The target is a diguanylate cyclase from Pseudoalteromonas distincta, and the sequence used here may represent only one domain of it. Its binding site combines a long helical surface, bearing both nonpolar and charged side chains, with neighbouring loops, other helices and a small part of a strand.

Target sequence: MHVLISSFFHPNLYAYQHNISFLMGGQINYATTSENQEEECWEAGAVDFIKKPTNSETLYRRVRAHITMKLQHDLLNQKVFLDDLTKVFNRRYFDAHFSKMERSALREKVDYALLLIDIDYFKQYNDLYGHVQGDTVLNLVAQTITNSLQRPTDFVARYGGEEFVVVLPHTSIEGAICVADKIKQNVVDLGILHRYSEYDFVTISIGGATLQPYVNNKNTLQIADEKMYESKMQGRNQVCF

The binder is a helical minibinder of 66 residues, with the starting sequence: MEPILSKTEKRMIYILVVEELEEEIGNSEQAQRIKEMLAYALFTSPLTKQEAIEKVLEVLEKVLRS

Computed backbone of the complex, before any changes:
């Protein structure tokens, strides 16, 4: 798993874990063939330096060119994919990337989870404290969700006015419950007073769903939405899967 | 002078690179190694956009040109 993922947000701990071993083989991928073993190639490190195949150089140049072009294009337009208020991804980003990630999970036969999140009593919060304070709450909740995610492929998007969606690739149901519980508690721990709420603070309701690779269930978003509704009906400030 | 990237902006770069990488070389061992090195390079220090691009290119070179 696992140890290395948590270090993404803990630099000193990550520096501790140098299991780079590289490369398992840049050449492997190119091996349509057995020549990974030319892979051989590797242990005699000096041999690698001398016999360097043009295939490795050709692969590098192609990948670099495609990634460079994509970075230049998409980074020039990154505002198109960020929510103006909260600076997390917007719904356009989610819509563009979710189906691709879901198809990839089905193809690779890996677990995948989705969380839908809604801020409890947000309309009443705005009615009591004003929309400027409501916008502050949206921002604080969005950043709290972002800071609760550990893997670089995990992301949160603002899905609606007070709704967020969290995408957790390569995440089992147990992992997704752990993340959802962390998010819920971290929002409570913000300590934002909400005098309309029976909890006295701003809370969130979370619905979660998982896609298991061997179950042909393409309605993960719909299931998460139903579970979020269930969370609200059961008293809010909780997680339902 | 240049703004430091947010976590979300770094994730955008990371996900974009990974998606393109997987289209080019699949889910190979090289791809896995790049993902690990890139996560370290992007998320362990403050970076401007230009610095992040430079880190991406450095990781690609180190893994694919070796």
């Amino acid at each position: 798993m696992h140890v290395l993922i948590s270090s993404f947000f803990h630099p000193n701990l990550y520096a501790y874990q140098h299991n780079i071993s590289f490369l398992m083989g840049g050449q492997i991928n190119y091996a349509t063939t057995s020549e990974n073993q030319e892979e051989e190639c590797w242990e005699a490190g000096a041999v690698d330096f001398i016999k360097k195949p043009t295939n490795s150089e050709t692969l590098y140049r192609r990948v670099r060119a495609h990634i460079t072009m994509k970075l230049q294009h998409d980074l020039l337009n990154q505002k198109v994919f960020l929510d103006d208020l909260t600076k997390v991804f917007n719904r356009r980003y989610f819509d563009a990337h979710f189906s691709k990630m879901e198809r990839s999970a089905l193809r690779e036969k890996v677990d995948y989870a989705l969380l839908l999140i809604d801020i409890d009593y947000f309309k009443q919060y705005n009615d009591l404290y004003g929309h400027v304070q409501g916008d502050t709450v949206l921002n604080l909740v969005a950043q709290t969700i972002t800071n609760s995610l550990q893997r670089p492929t995990d992301f949160v998007a603002r899905y609606g006015g007070e709704e967020f969606v969290v995408v957790l690739p390569h995440t089992s149901i147990e992992g997704a419950i752990c993340v959802a519980d962390k998010i819920k508690q971290n929002v409570v721990d913000l300590g934002i007073l909400h005098r309309y709420s029976e909890y006295d603070f701003v809370t969130i309701s979370i619905g979660g769903a998982t896609l298991q690779p061997y179950v042909n269930n393409k309605n993960t978003l719909q299931i998460a939405d139903e579970k979020m509704y269930e969370s609200k009906m059961q008293g809010r400030n909780q997680v339902c899967f | 002078m240049e703004p430091i990237l947010s976590k979300t902006e770094k994730r955008m770069i990371y996900i974009l690179v990974v998606e393109e990488l997987e289209e080019e070389i699949g889910n190979s061992e090289q791809a896995q190694r790049i993902k690990e090195m890139l996560a370290y390079a992007l998320f362990t220090s403050p970076l401007t956009k230009q610095e992040a691009i430079e880190k991406v290119l450095e990781v690609l070179e180190k893994v694919l040109r070796s």

Binder helix 1 makes most of the initial contacts, following the target from L59 to Q78 and reaching the loops around F89 and P152. Helix 2 meets target P152, while helix 3 lies along the target between E57 and L75. All structures and binding outcomes described here are computational predictions, and none has been tested by experiment. Each candidate is made from, and compared with, the working design, meaning the best design up to that point. Mutations always refer to the binder.

## Candidate 1: M12F

M12F, in helix 1, is predicted to improve binding. The methionine lies against target Q78, L82 and F89. With a shift in pose, the phenylalanine keeps Q78 and F89, leaves L82, and reaches D74, L75, F81 and Y93. Its broad ring probably fills this partly aromatic pocket better than a narrow, flexible chain does. M12F is carried forward.

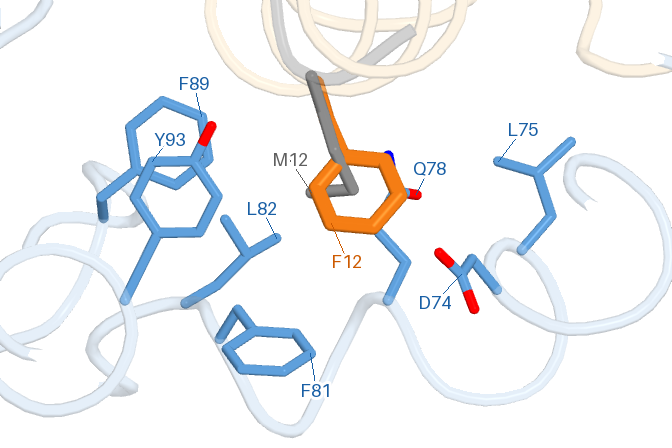
M12F is shown with the old side chain in gray, the new one in orange, and target D74, L75, Q78, F81, L82, F89 and Y93 in blue. Throughout, dashed lines are the polar contacts of just the one model drawn; some don't hold up in repeat predictions, and the text doesn't count them.

## Candidate 2: A39G/K49W/L60W

A39G/K49W/L60W is predicted to impair binding severely. In helix 2, position 39 only grazes target P152 with either residue. In helix 3, W49 adds target L71 to the lysine's contact with L75, and W60 meets V63 in place of I67. Binder F12 and I13 both lose target L75. The tryptophans may crowd helix 1, and glycine may destabilize helix 2, but these effects cannot be separated.

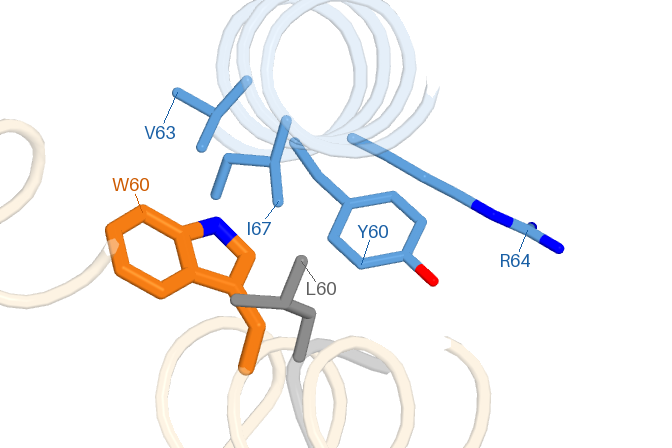
L60W is shown beside target Y60, V63, R64 and I67.

## Candidate 3: E61M

E61M leaves predicted binding essentially unchanged and is not kept. Glutamate and methionine at this helix 3 position both rest against target Y60, which suggests that the contact does not depend on a negative charge.

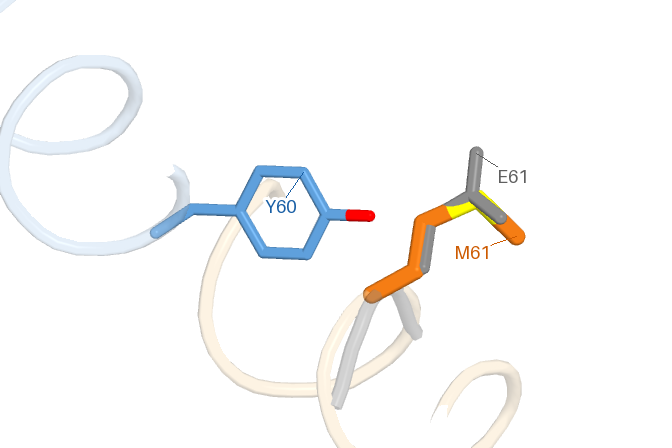
E61M is shown next to target Y60.

## Candidate 4: R11Y/I13L/Y14F

Together, the helix 1 mutations R11Y/I13L/Y14F are predicted to impair binding. Binder R11 hydrogen bonds to the target backbone at L149, R151 and D154. In a shifted pose, tyrosine gains contact with target Y93 and T153 but makes none of those bonds. L13 preserves the contact with target L75, while F14 leaves P152 and only skims T153. Losing the backbone bonds is a plausible cause, although R11Y is not tested alone.

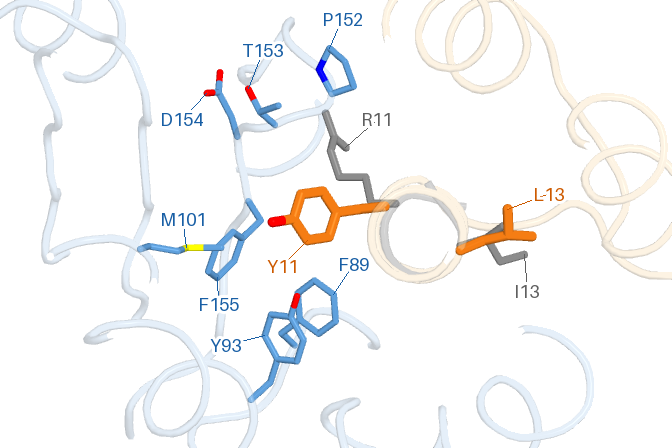
R11Y and I13L are shown with target residues including F89, Y93, P152, T153, D154 and F155.

## Candidate 5: V17A/L21A/R65G

V17A/L21A/R65G is predicted to impair binding. In helix 1, V17 sits against target I67 and L71, whereas alanine scarcely reaches I67; position 21 is marginal before and after. In helix 3, G65 gives up a salt bridge to target E57 and most of the contact with Y60, while also removing a positive charge near R61. The combined loss of side-chain surface may explain the result.

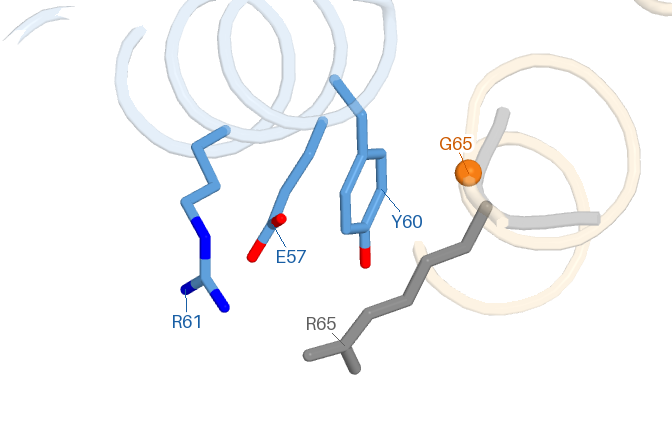
R65G is shown near target E57, Y60 and R61.

## Candidate 6: E20Q

E20Q is predicted to improve binding. The helix 1 glutamate contacts target H66, I67 and K70, and the glutamine retains H66 and I67 without finding a new partner, so the contacts do not explain the gain. One possibility is that a neutral amide is easier to bury beside I67 than a carboxylate. The working design now carries M12F/E20Q.

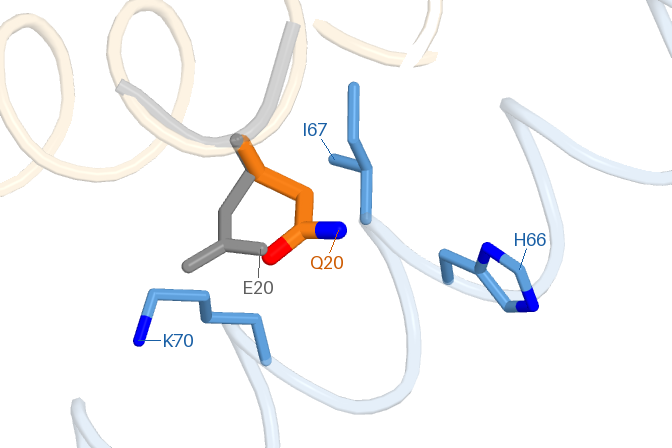
E20Q is shown with target H66, I67 and K70.

## Candidate 7: E9Q/F12L/L21V

For E9Q/F12L/L21V, all in helix 1, the prediction is a large impairment of binding. Of the target pocket surrounding F12, leucine contacts only F89, losing D74, L75, Q78, F81 and Y93. Position 9 still hydrogen bonds to target Q78, and position 21 stays at the fringe of V63 and I67. The underfilled pocket is the likeliest cause, consistent with the effect of M12F alone, though the other mutations may contribute.

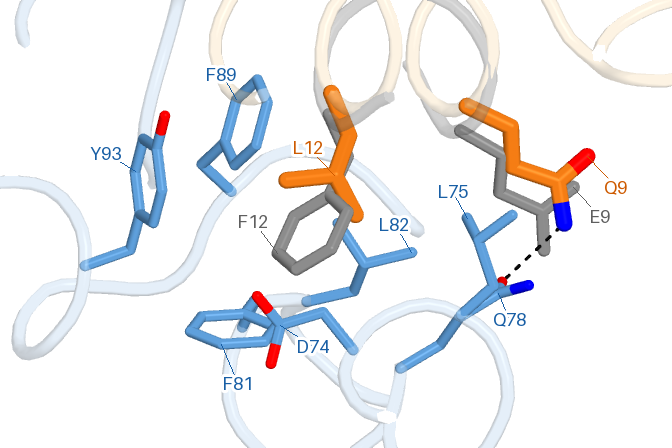
F12L and E9Q are shown among target D74, L75, Q78, F81, L82, F89 and Y93.

## Candidate 8: R11K

R11K has little effect on predicted binding, so the arginine stays. Lysine remains against target F89 and hydrogen bonds to the backbone of R151 and D154, with P152 replacing L149 as a bonding partner. Either long, positively charged donor seems able to reach the carbonyl groups of this loop from helix 1.

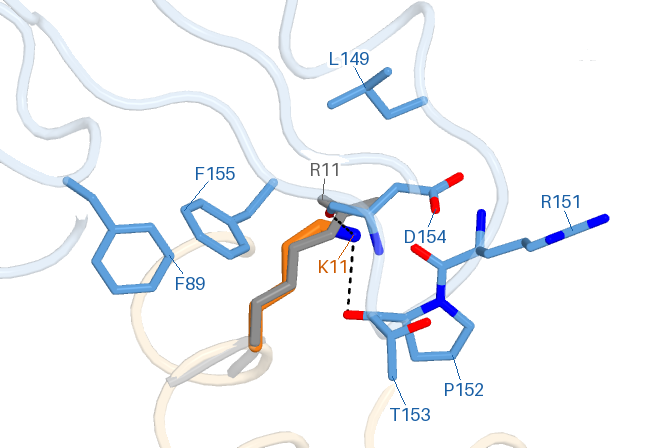
R11K is shown with target F89, L149 and the segment from R151 to F155.

## Candidate 9: I15F/L16I/E24D

Together, the helix 1 mutations I15F/L16I/E24D are predicted to improve binding. Where I15 contacts only target T153, F15 also reaches F89, Y93 and F155. I16 keeps target K70, L71 and D74 and adds L75. The shorter D24 loses the salt bridge and hydrogen bond to target R62, but stays against V63 and hydrogen bonded to H66. Binder E19 also gains a salt bridge to target K70.

An enlarged aromatic cluster is a reasonable explanation, since binder F12 and F15 now share target F89 and Y93, but no mutation can be credited individually. All three join M12F/E20Q in the working design.

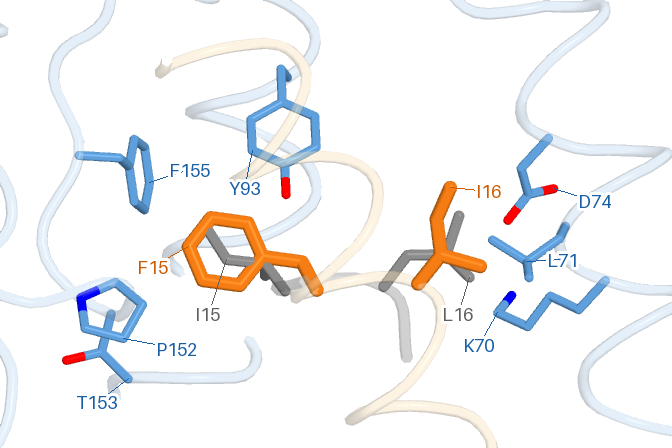
I15F and L16I are shown with target K70, L71, D74, Y93, P152, T153 and F155.

## Candidate 10: F12M/L21I/L64R

F12M/L21I/L64R is predicted to impair binding greatly. The pose shifts, and M12 contacts just target L82 and F89, vacating most of the surface covered by the ring. Further along helix 1, I21 loses the leucine's contact with target I67. In helix 3, R64 stays on target Y60 but trades V63 for a salt bridge to E57. Removal of F12 again accompanies a large decline, although each mutation sacrifices some nonpolar contact.

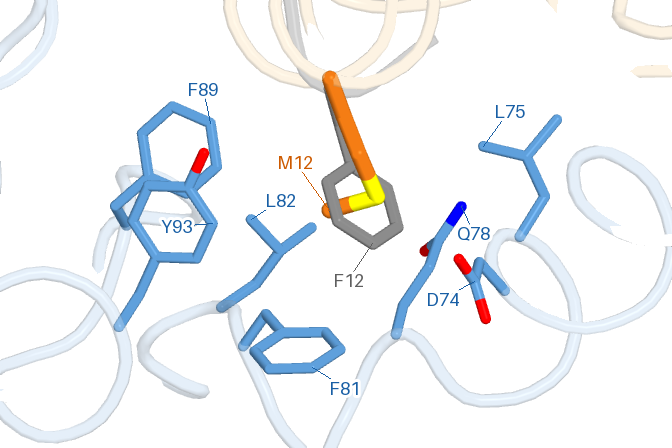
F12M is shown among target D74, L75, Q78, F81, L82, F89 and Y93.

## Candidate 11: L64E

L64E, near the end of helix 3, is predicted to impair binding. Leucine lies against target Y60 and V63. Glutamate keeps Y60, loses V63, approaches E57 and forms salt bridges with target R61 and R64. Meanwhile, binder R65 loses its bridge to target E57. The new ion pairs apparently fail to compensate for the lost nonpolar contact and the disturbance of neighbouring residues.

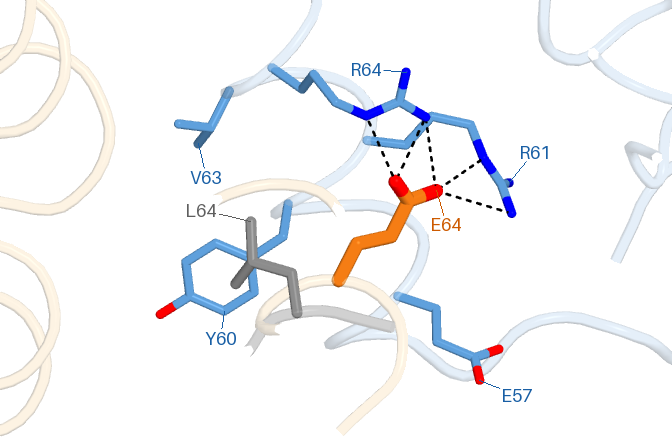
L64E is shown beside target E57, Y60, R61, V63 and R64.

## Candidate 12: I13M

With I13M, predicted binding stays about the same. The helix 1 isoleucine only brushes target L71 and L75, whereas the longer methionine settles against L75. This added contact appears to be worth little, and I13 is retained.

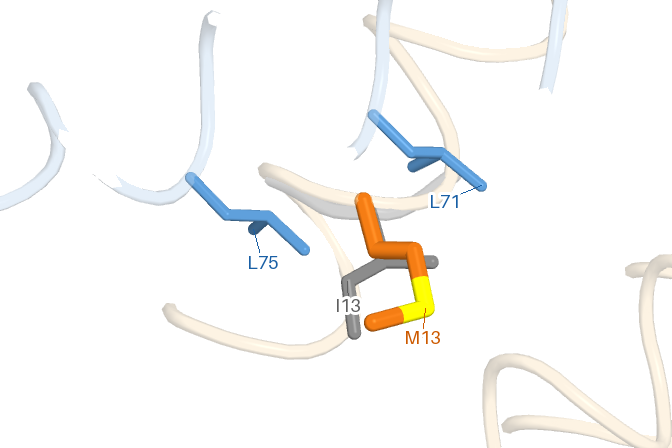
I13M is shown next to target L71 and L75.

## Candidate 13: Y14F

Y14F is predicted to be neutral for binding and is not adopted. Both rings reach from helix 1 to target P152, so the hydroxyl appears dispensable. This also suggests that Y14F alone does not account for the decline in candidate 4, although the surrounding sequence differs.

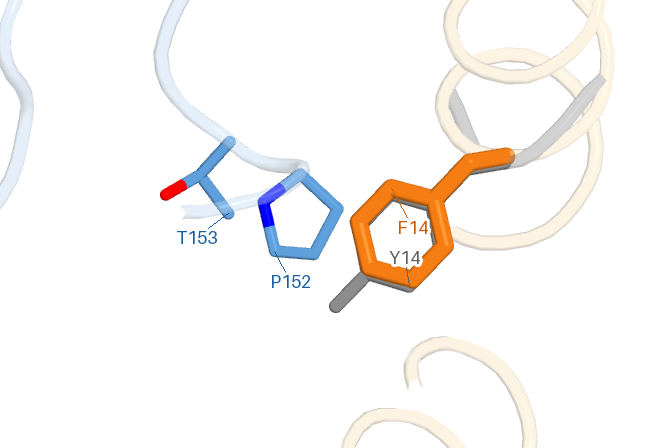
Y14F is shown with target P152 and T153.

## Candidate 14: R65K

R65K makes no appreciable difference to predicted binding. At the end of helix 3, lysine keeps the contact with target Y60 but loses both the salt bridge to E57 and the proximity to positively charged R61. The lost attraction and relieved repulsion may cancel, or both may be minor. The working design keeps R65.

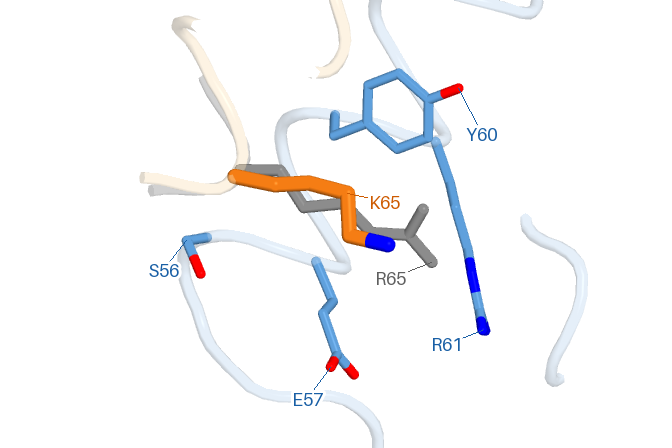
R65K is shown near target S56, E57, Y60 and R61.

## Candidate 15: L64F

L64F is predicted neither to improve nor to impair binding, and is set aside. Phenylalanine preserves the leucine's contacts with target Y60 and V63 and adds L59. Taken with L64E, this suggests that nonpolar character matters more than extra size at this helix 3 position.

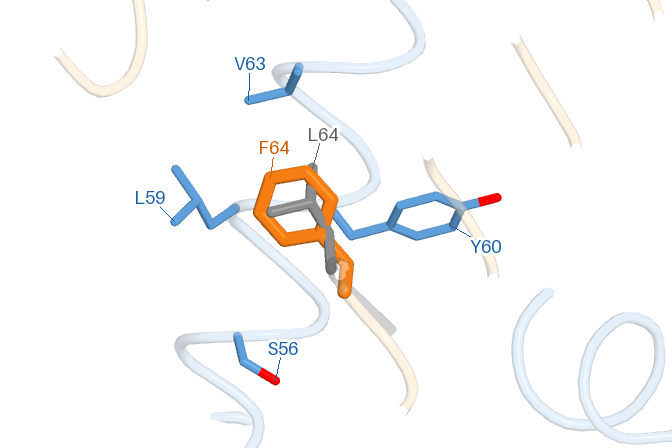
L64F is shown with target S56, L59, Y60 and V63, with the old binder superimposed on the new pose.

## Candidate 16: E19Q

Predicted binding is much the same after E19Q, and the glutamate is kept. Glutamine at this helix 1 position stays against target K70 but gives up the salt bridges to K70 and K100. These ion pairs seem to add little, perhaps because water competes for the charged groups.

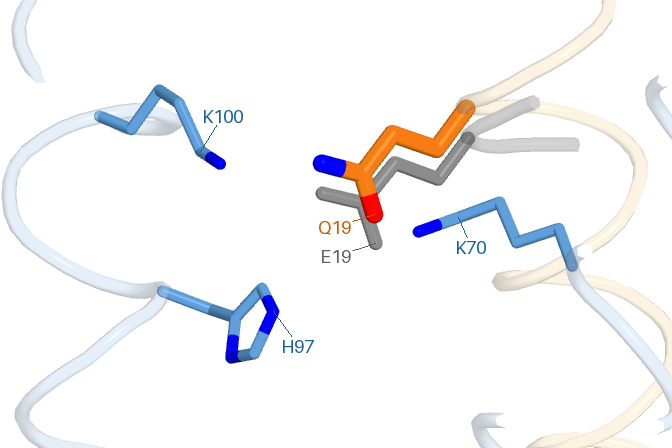
E19Q is shown beside target K70, H97 and K100.

## The final design and the target's preferences

The best design overall is candidate 9, which carries M12F/I15F/L16I/E20Q/E24D. It is predicted to bind far better than the starting design, and its interface is modelled with confidence.

Final sequence: MEPILSKTEKRFIYFIVVEQLEEDIGNSEQAQRIKEMLAYALFTSPLTKQEAIEKVLEVLEKVLRS

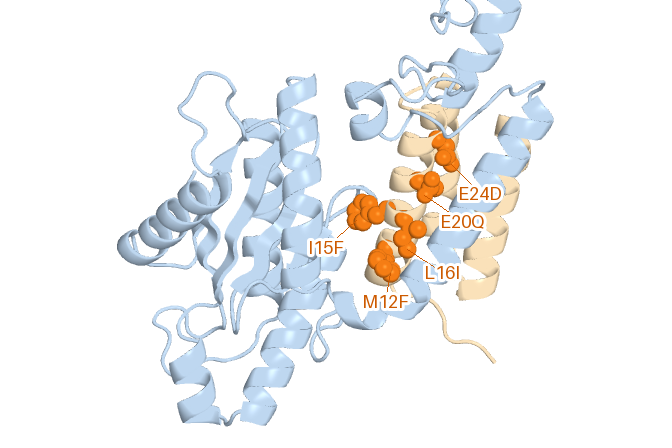
The whole final complex is shown with the target in pale blue, the binder in pale orange, and side chains that differ from the start as orange spheres.

The predictions favor an interface carried by binder helix 1. The clearest preference is for phenylalanine at position 12, against target F81, F89 and Y93. Phenylalanine at 15 extends this cluster and is favored in combination with isoleucine at 16 and aspartate at 24. Binder position 20 does better with glutamine than glutamate, and position 11 accepts arginine or lysine, both of which hydrogen bond to the target's loop backbone. On helix 3, position 64 suits a nonpolar residue, leucine or phenylalanine, against target Y60 and V63. Binder positions 13, 14, 19, 61 and 65 tolerate the single mutations tried, without benefit.

The predictions argue against methionine at binder position 12 and glutamate at 64. On the less direct evidence of combined mutations, they also disfavor leucine at 12, tyrosine at 11, truncation of 17, 21 and 65, and tryptophans at 49 and 60 alongside glycine at 39. Overall, they favor filling the target's aromatic pocket and preserving nonpolar contacts and backbone hydrogen bonds over adding salt bridges.